# Side-chain substitutions in a nanobody against a ParB-related ThiF-related cassette protein

The target was the ParB-related ThiF-related cassette protein E domain-containing protein from Bacteroidales.

Target sequence: MNLFTTLSDVLGNGCTATITIAQKDGIMTVGVLPGNDLVKDAAKNSIVPLNISGTPEELDEGFVAAIAEPIKKTTGLLVDMAAYERAAEEAKAKSKMEEERKAAEKTRKEQYNGYVALAEANLKEQKYRDALKCVESARKVATDAEWPVLDTLERKINETSGSGALFGPADDKSDGKNVTLTQAKGKKKAAPVNEDAEDNEDNDGEE

Starting nanobody, numbered sequentially along the chain: QVQLVESGGGLVQPGRSLRLSCAASGYTIKYLESAWYRQAPGKQRELVASIYFLGRAEYADSVKGRFTISRDNGKNTVYLQMNSLKPEDTAVYYCNVNNGAYWGQGTQVTVSS

Backbone model:
């Protein structure tokens, strides 16, 4: 009669066993309800207690043998449920991290493209110092691969202004007003963002 | 999912015999208390016979000596052998396992001339 040794053998990680004992007219009814505190799914609440009835002598003779297999089966299922829930939670957390990484890259790329567009617009309007400020802003969010593009744009601005080394020729129309991403800021309330509306569905905007 | 399927009911003449079967699936009935109940029209359901986890049987007074409950653990099935049937045995008979936790759908027994 090794009740506790049997229970130890059949109870897995995080499992419990609740035992209730009632007696009426010389018949004892013993309920055994396995549980597992690591299982969060409400389906665990559908587990029906194993109910064994008999005289005290019958229970002394056969109770331990009667509970071993049914309880081991149920606790094994509970351990499997807990492991499945943990794996699903870990997979969800990894997916959320990847989603956040993609959103941050999309925001960075929108800011980069926005400043490049502002630099080009200012250049077209002969606002050379404003255009160079926009290139500098683009550099703050640019990747290593994007720097050569900015170098080319900066060179073009300097050549169009009539000097490679001079700052602001006399014809510079810069007024300092078009050097921030005001339009994108109004749409998103967060940091200004460039639009990156690729229709590749994954939005893998990695360069 | 646990299922209990009763069979063996029917229409018989007084004095004859029937054997009811309750086959369990999705749950092992070895070491479980099993019982047969019956309900006649307009009456409350009543316990007919029980078999305890080590095989001891108990019977309602109205059926003692005529009915026998048994269990075949290899077939996962509980039986009720009903001999010397009387018109007052007419009822729907229900199988019950695990002290009320699982019930069958019932099988009709009609004892009539």
């Amino acid at each position: 009669m090794n009740l506790f040794t049997t229970l130890s053998d059949v109870l897995g990680n995080g499992c419990t066993a609740t035992i209730t004992i009632a007696q009426k007219d010389g018949i004892m009814t013993v309920g055994v309800l396995p549980g597992n505190d690591l299982v969060k799914d409400a389906a665990k609440n559908s587990i029906v207690p194993l109910n064994i009835s008999g005289t005290p002598e019958e229970l002394d003779e056969g109770f331990v043998a009667a509970i071993a297999e049914p309880i081991k089966k149920t606790t094994g299922l509970l351990v499997d449920m807990a492991a499945y829930e943990r794996a699903a939670e870990e997979a969800k957390a990894k997916s959320k991290m990847e989603e956040e990484r993609k959103a941050a890259e999309k925001t960075r790329k929108e800011q980069y493209n926005g400043y490049v567009a502002l630099a080009e617009a200012n250049l077209k309007e002969q606002k050379y110092r404003d255009a160079l400020k926009c290139v500098e802003s683009a550099r703050k969010v640019a990747t290593d691969a994007e720097w050569p593009v900015l170098d080319t744009l900066e060179r073009k601005i300097n050549e169009t202004s009539g000097s490679g080394a001079l700052f602001g020729p006399a014809d510079d129309k810069s007024d300092g007003k078009n050097v921030t991403l005001t339009q994108a800021k109004g749409k998103k309330k967060a940091a200004p963002v460039n639009e990156d509306a690729e229709d590749n569905e994954d939005n893998d905007g990695e360069e | 999912q646990v299922q209990l399927v009763e069979s063996g009911g029917g229409l018989v003449q007084p004095g004859r015999s029937l054997r009811l079967s309750c086959a369990a699936s999705g749950y092992t009935i070895k070491y479980l208390e099993s019982a047969w109940y019956r309900q006649a029209p307009g009456k409350q359901r009543e316990l007919v016979a029980s078999i305890y986890f080590l095989g001891r049987a108990e019977y309602a007074d109205s059926v003692k000596g005529r009915f026998t409950i048994s269990r075949d653990n290899g077939k996962n099935t509980v039986y009720l052998q009903m001999n010397s049937l009387k018109p007052e045995d007419t009822a729907v008979y229900y199988c019950n396992v695990n002290n009320g936790a699982y019930w069958g759908q019932g099988t009709q027994v009609t004892v009539s001339s």

All structures and binding outcomes described here are predictions from modelled interfaces, and none was measured.

## 1. Ala101Ile

Ala101, in CDR3 of the nanobody, only grazed Val48 in a target loop. The isoleucine substitution was predicted to be neutral, and the parent sequence was retained. The variant could not be placed reliably on the target, so the position of the larger side chain remained uncertain.

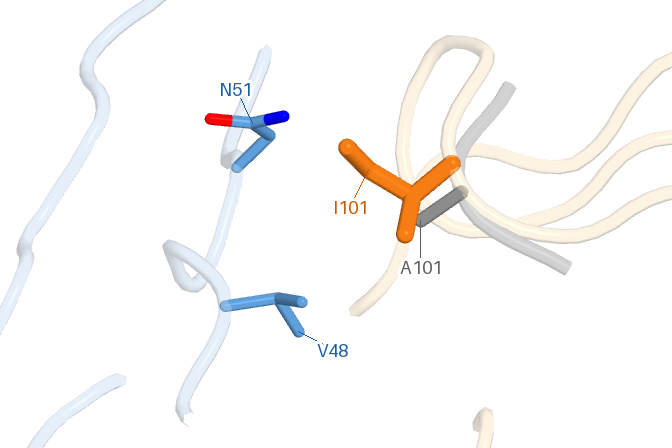
Ala101Ile near target Val48 and Asn51, with the old side chain gray, the new one orange and target residues blue. These views use one predicted model apiece and draw its polar contacts as dashes; some don't hold up in repeat predictions, and the text doesn't count them.

## 2. Phe53His

Phe53 of CDR2 lay between a target strand (Ile52, Ser53) and helical residues (Glu58, Leu59, Gly62, Phe63, Ala66). With histidine here, the variant ranked lower and was set aside. No dependable pose emerged, but a polar imidazole may be poorly suited to this largely nonpolar surface.

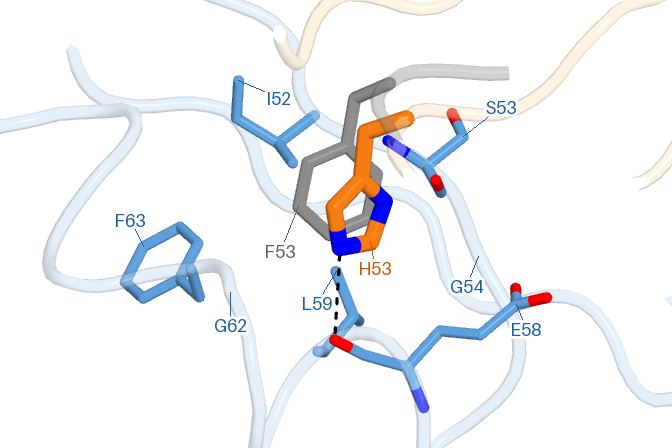
Phe53His beside target Ile52, Leu59, Gly62 and Phe63.

## 3. Asn98Ile

In CDR3, Asn98 formed hydrogen bonds with the backbone of target Pro49 and Asn51. Its replacement by isoleucine was predicted to be deleterious and was not kept. The binding geometry was unresolved, although a hydrocarbon side chain cannot supply the hydrogen bonds of an amide.

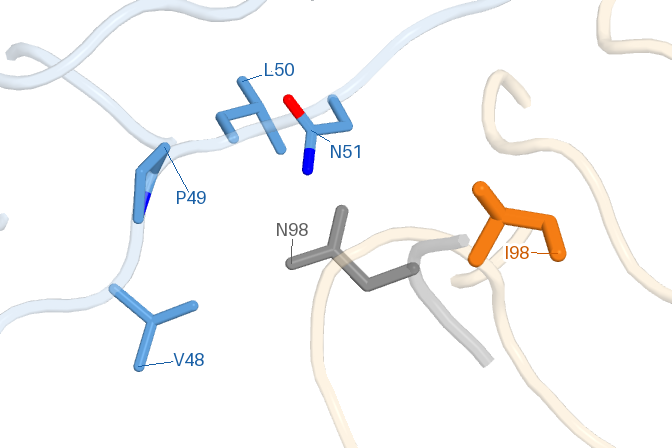
Asn98Ile beside target Val48, Pro49, Leu50 and Asn51.

## 4. Glu33Asp

Glu33 of CDR1 was hydrogen-bonded to target Ser53. The aspartate variant was predicted to bind more tightly and became the parent sequence. Asp33 bonded to both the side chain and the backbone of Ser53, and fitted against that residue and target Ile52. Removing a methylene group probably put the carboxylate at a better distance from the strand.

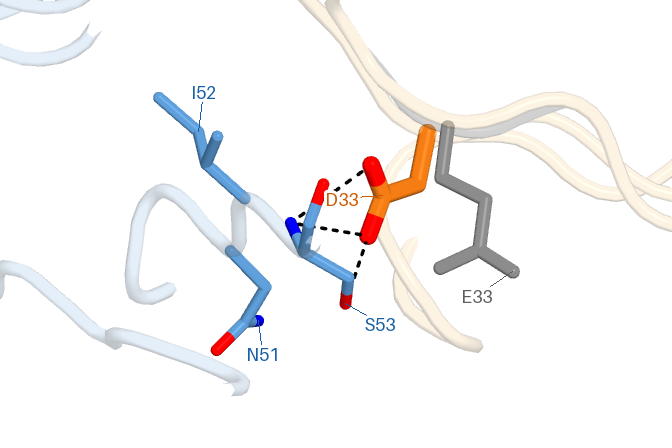
Glu33Asp beside target Asn51, Ile52 and Ser53.

## 5. Phe53Val and Asn99Gln

Two nanobody positions changed together: Phe53, which spanned the target's strand and helical surface, and Asn99 of CDR3, which rested against target Asn51. The variant scored above the parent sequence, and both substitutions were carried forward.

Val53 retained only target Ile52, while Gln99 kept Asn51 and reached a hydrogen bond with target Ser53. Nearby, nanobody Tyr31 moved from target Ala66 to Glu69 and Pro70, and Leu54 gained target Ile52. Leu32 and Asp33 lost their packing with target Leu50 and Ile52, respectively. A smaller hydrophobe may have let the loops resettle as the longer amide secured the strand, but neither substitution was tested alone.

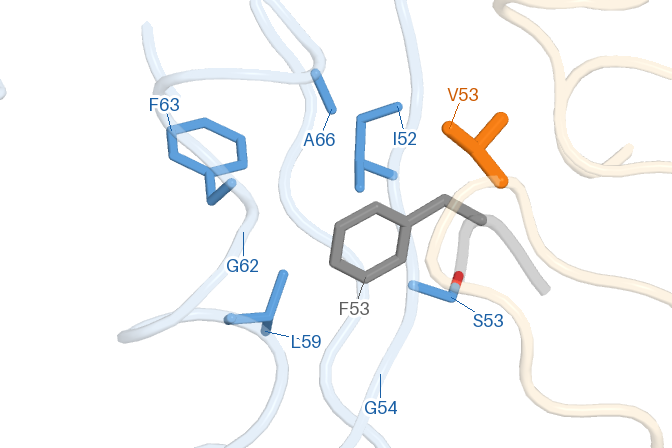
Phe53Val beside target Ile52, Leu59, Phe63 and Ala66.

## 6. Tyr31Phe and Gln99Tyr

Tyr31 of CDR1 leaned on the target's helical Glu69 and Pro70, and Gln99 engaged target Asn51 and Ser53. The double variant was expected to be a weaker binder and was discarded. Phe31 preserved the helix contacts, whereas Tyr99 met target Thr29 and Asn51 without bonding to Ser53. That missing hydrogen bond is a plausible cause, though removal of the Tyr31 hydroxyl may also have contributed.

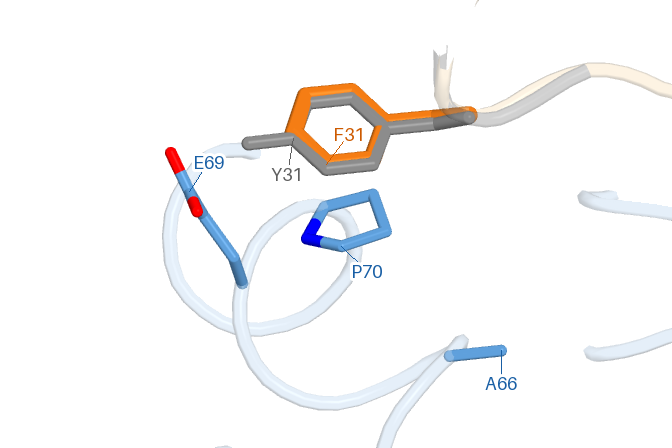
Tyr31Phe beside target Ala66, Glu69 and Pro70.

## 7. Asn98Gly

In the parent sequence, Asn98 bonded to the backbone of target Pro49 and Asn51, and its own backbone also bonded to Asn51. The glycine variant ranked far lower and was dropped. Gly98 made only marginal contact with Asn51. A new hydrogen bond from nanobody Tyr31 to target Glu69 and a contact from Arg56 to target Ile27 did not compensate. Removing the amide probably released an anchor, and glycine may also have loosened CDR3.

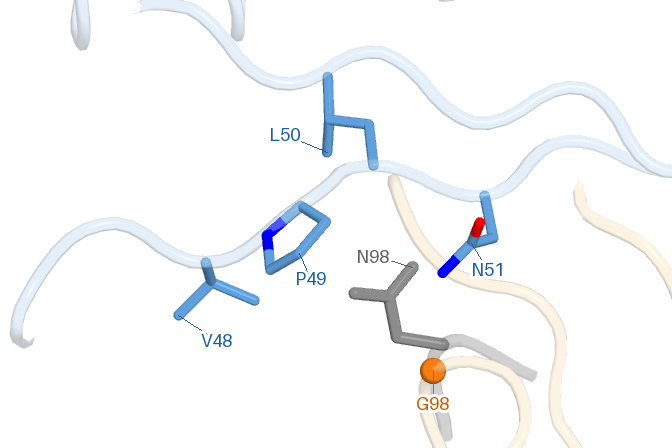
Asn98Gly beside target Pro49, Leu50 and Asn51.

## 8. Asn98Trp

Tryptophan next replaced the nanobody asparagine that held target Pro49 and Asn51. This variant was predicted to bind much more weakly, leaving the parent sequence unchanged. Modelling gave no trustworthy arrangement of the complex. An indole can donate a hydrogen bond, but it is probably too bulky to do so where a small amide approached the backbone.

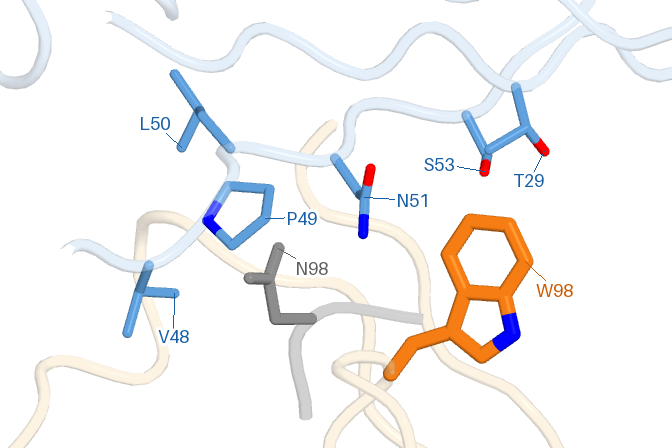
Asn98Trp near target Thr29, Pro49, Asn51 and Ser53.

## 9. Asn98Gln

Glutamine preserved the amide with which Asn98 bound the target backbone at Pro49 and Asn51, while adding a methylene group. The variant scored far below the parent sequence and was not adopted. Its placement was again uncertain. Together with the other substitutions here, this suggested that the site depended on the reach of the amide as well as its chemistry.

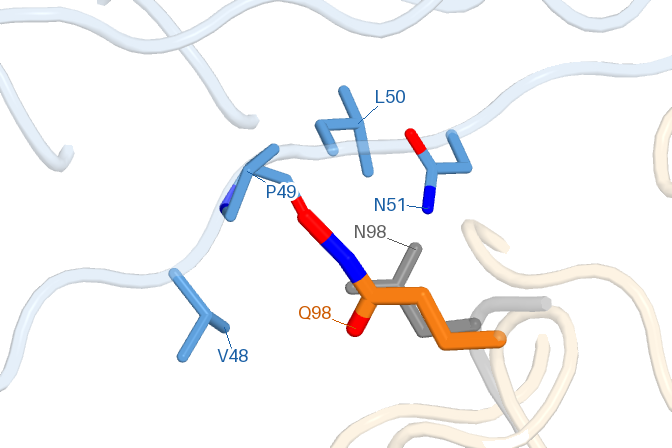
Asn98Gln beside target Val48, Pro49 and Asn51.

## 10. Tyr27Arg

Tyr27 of CDR1 sat at the rim of the interface, just brushing target Pro70. Arginine at this position was predicted to be deleterious, so tyrosine stayed. Arg27 made an equally faint contact with target Leu50, and nanobody Tyr31 gained a hydrogen bond to target Glu69. These contacts did not explain the decline.

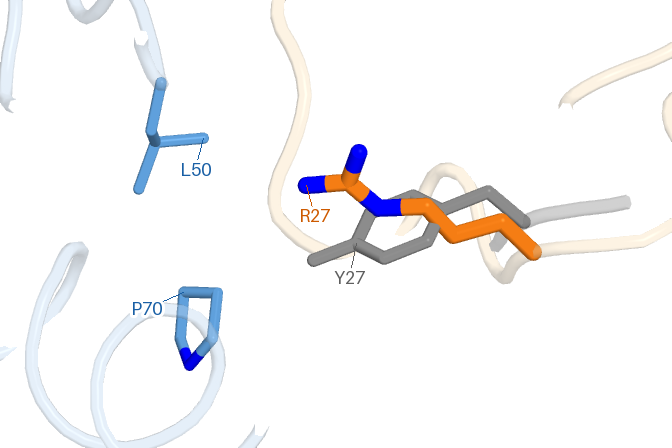
Tyr27Arg near target Leu50 and Pro70.

## 11. Tyr31Ile

Nanobody Tyr31, whose ring lay against target Glu69 and Pro70, was changed to isoleucine. The variant ranked lower and was not retained. Ile31 kept Pro70 but lost Glu69, suggesting that a short, branched side chain could not cover as much of the helix as an aromatic ring.

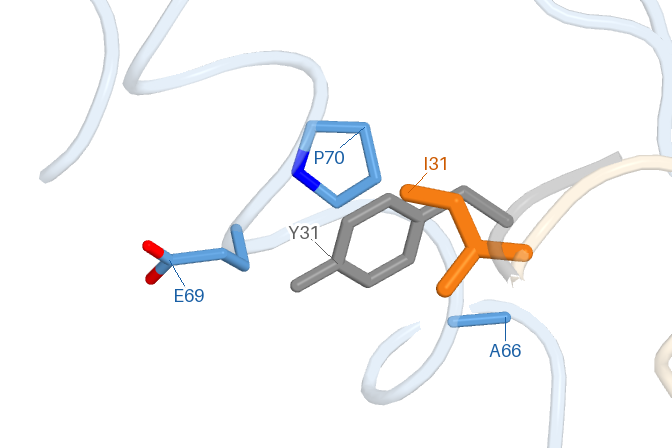
Tyr31Ile beside target Ala66, Glu69 and Pro70.

## 12. Tyr52Ser

Tyr52 of CDR2 covered the target strand residues Ile27 and Ser53. With serine in its place, the nanobody was expected to be a weaker binder, and the parent sequence stood. Ser52 scarcely reached target Ser53, and the nanobody's own Glu58 also lost contact with target Ile27. The ring probably supplied a broad packing surface that a hydroxyl alone could not replace.

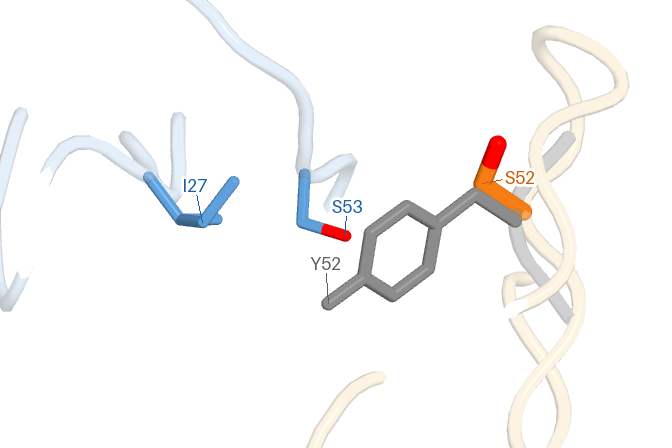
Tyr52Ser beside target Ile27 and Ser53.

## 13. Tyr31Leu

Leucine was substituted for nanobody Tyr31, the partner of target Glu69 and Pro70. The change was predicted to be strongly deleterious and was rejected. Leu31 touched only Pro70, although nanobody Arg56 gained target Ile27. Loss of the ring's coverage was again a likely factor, but the contacts did not show why leucine cost more than isoleucine.

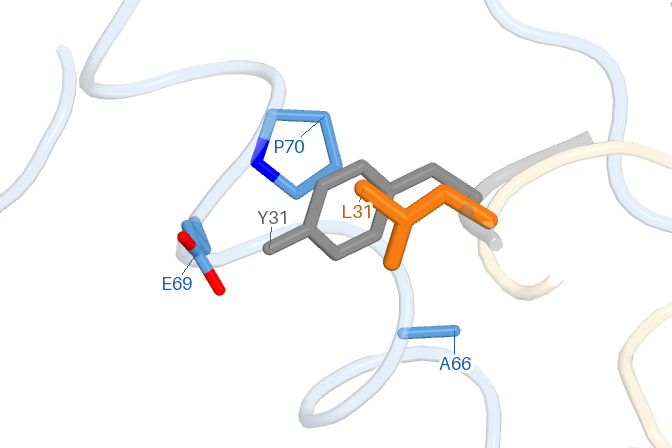
Tyr31Leu beside target Ala66, Glu69 and Pro70.

## 14. Leu54Asn

Leu54 of CDR2 nestled among target Ile52, Glu58, Leu59 and Gly62. The asparagine variant ranked far lower and went no further. It yielded no convincing pose. Because the two side chains are similar in size, the penalty probably reflected placing a polar amide against a mostly hydrophobic patch.

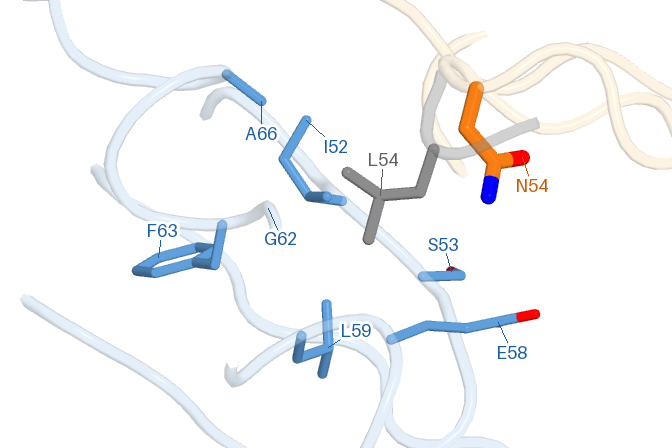
Leu54Asn beside target Ile52, Glu58, Leu59 and Gly62.

## 15. Ala101Ile

This substitution was repeated in a parent sequence that now carried Asp33, Val53 and Gln99, and in which Ala101 had no persistent target contact. The variant was predicted to bind more tightly and was adopted. Ile101 reached target Val48, forming a hydrophobic contact. Since the same change had been neutral in the starting design, the intervening substitutions may have positioned CDR3 to use the larger side chain.

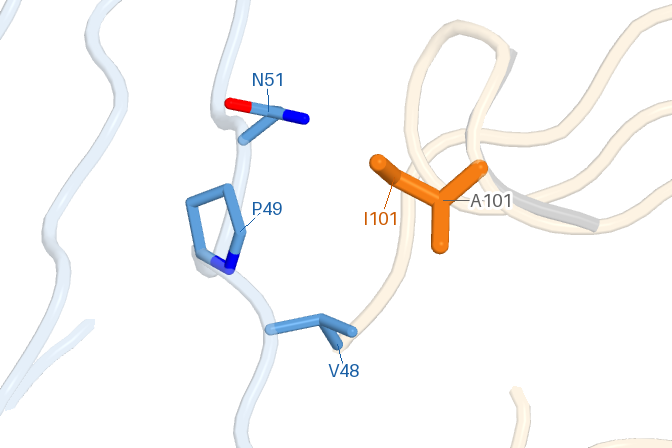
Ala101Ile beside target Val48, Pro49 and Asn51.

## The resulting design

The best design combined Glu33Asp, Phe53Val, Asn99Gln and Ala101Ile. It ranked far higher than the starting nanobody, with moderate confidence in its modelled interface.

Final sequence: QVQLVESGGGLVQPGRSLRLSCAASGYTIKYLDSAWYRQAPGKQRELVASIYVLGRAEYADSVKGRFTISRDNGKNTVYLQMNSLKPEDTAVYYCNVNQGIYWGQGTQVTVSS

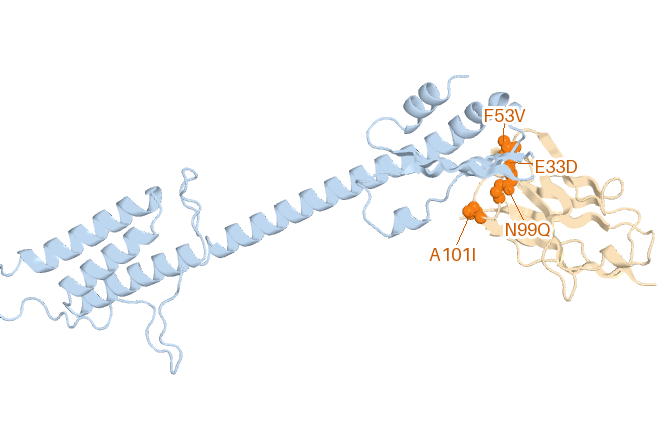
The final complex, with the target pale blue, the nanobody pale orange and side chains that differ from the start as orange spheres.

## What the predictions favored

Along the target segment from Pro49 to Ser53, the predictions favored polar side chains of the appropriate length. Nanobody Asn98 bonded to the backbone, and every replacement tried, even glutamine, ranked lower. Target Ser53 was served better by aspartate than glutamate at nanobody position 33. It also bonded to Gln99, whose individual contribution was not isolated.

Around these hydrogen bonds, the predictions favored nonpolar packing: nanobody Leu54 between target Ile52 and Leu59, Val53 against Ile52 and, once the other substitutions were present, Ile101 against Val48. Tyrosine was preferred at nanobody position 31, over target Glu69 and Pro70, and at position 52, over target Ile27 and Ser53. Nanobody Arg56 formed a salt bridge with target Glu58 but was never varied.

The predictions argued against replacing Asn98, introducing polar residues at nanobody positions 53 and 54, exchanging Tyr31 or Tyr52 for smaller nonaromatic side chains, or placing arginine at position 27.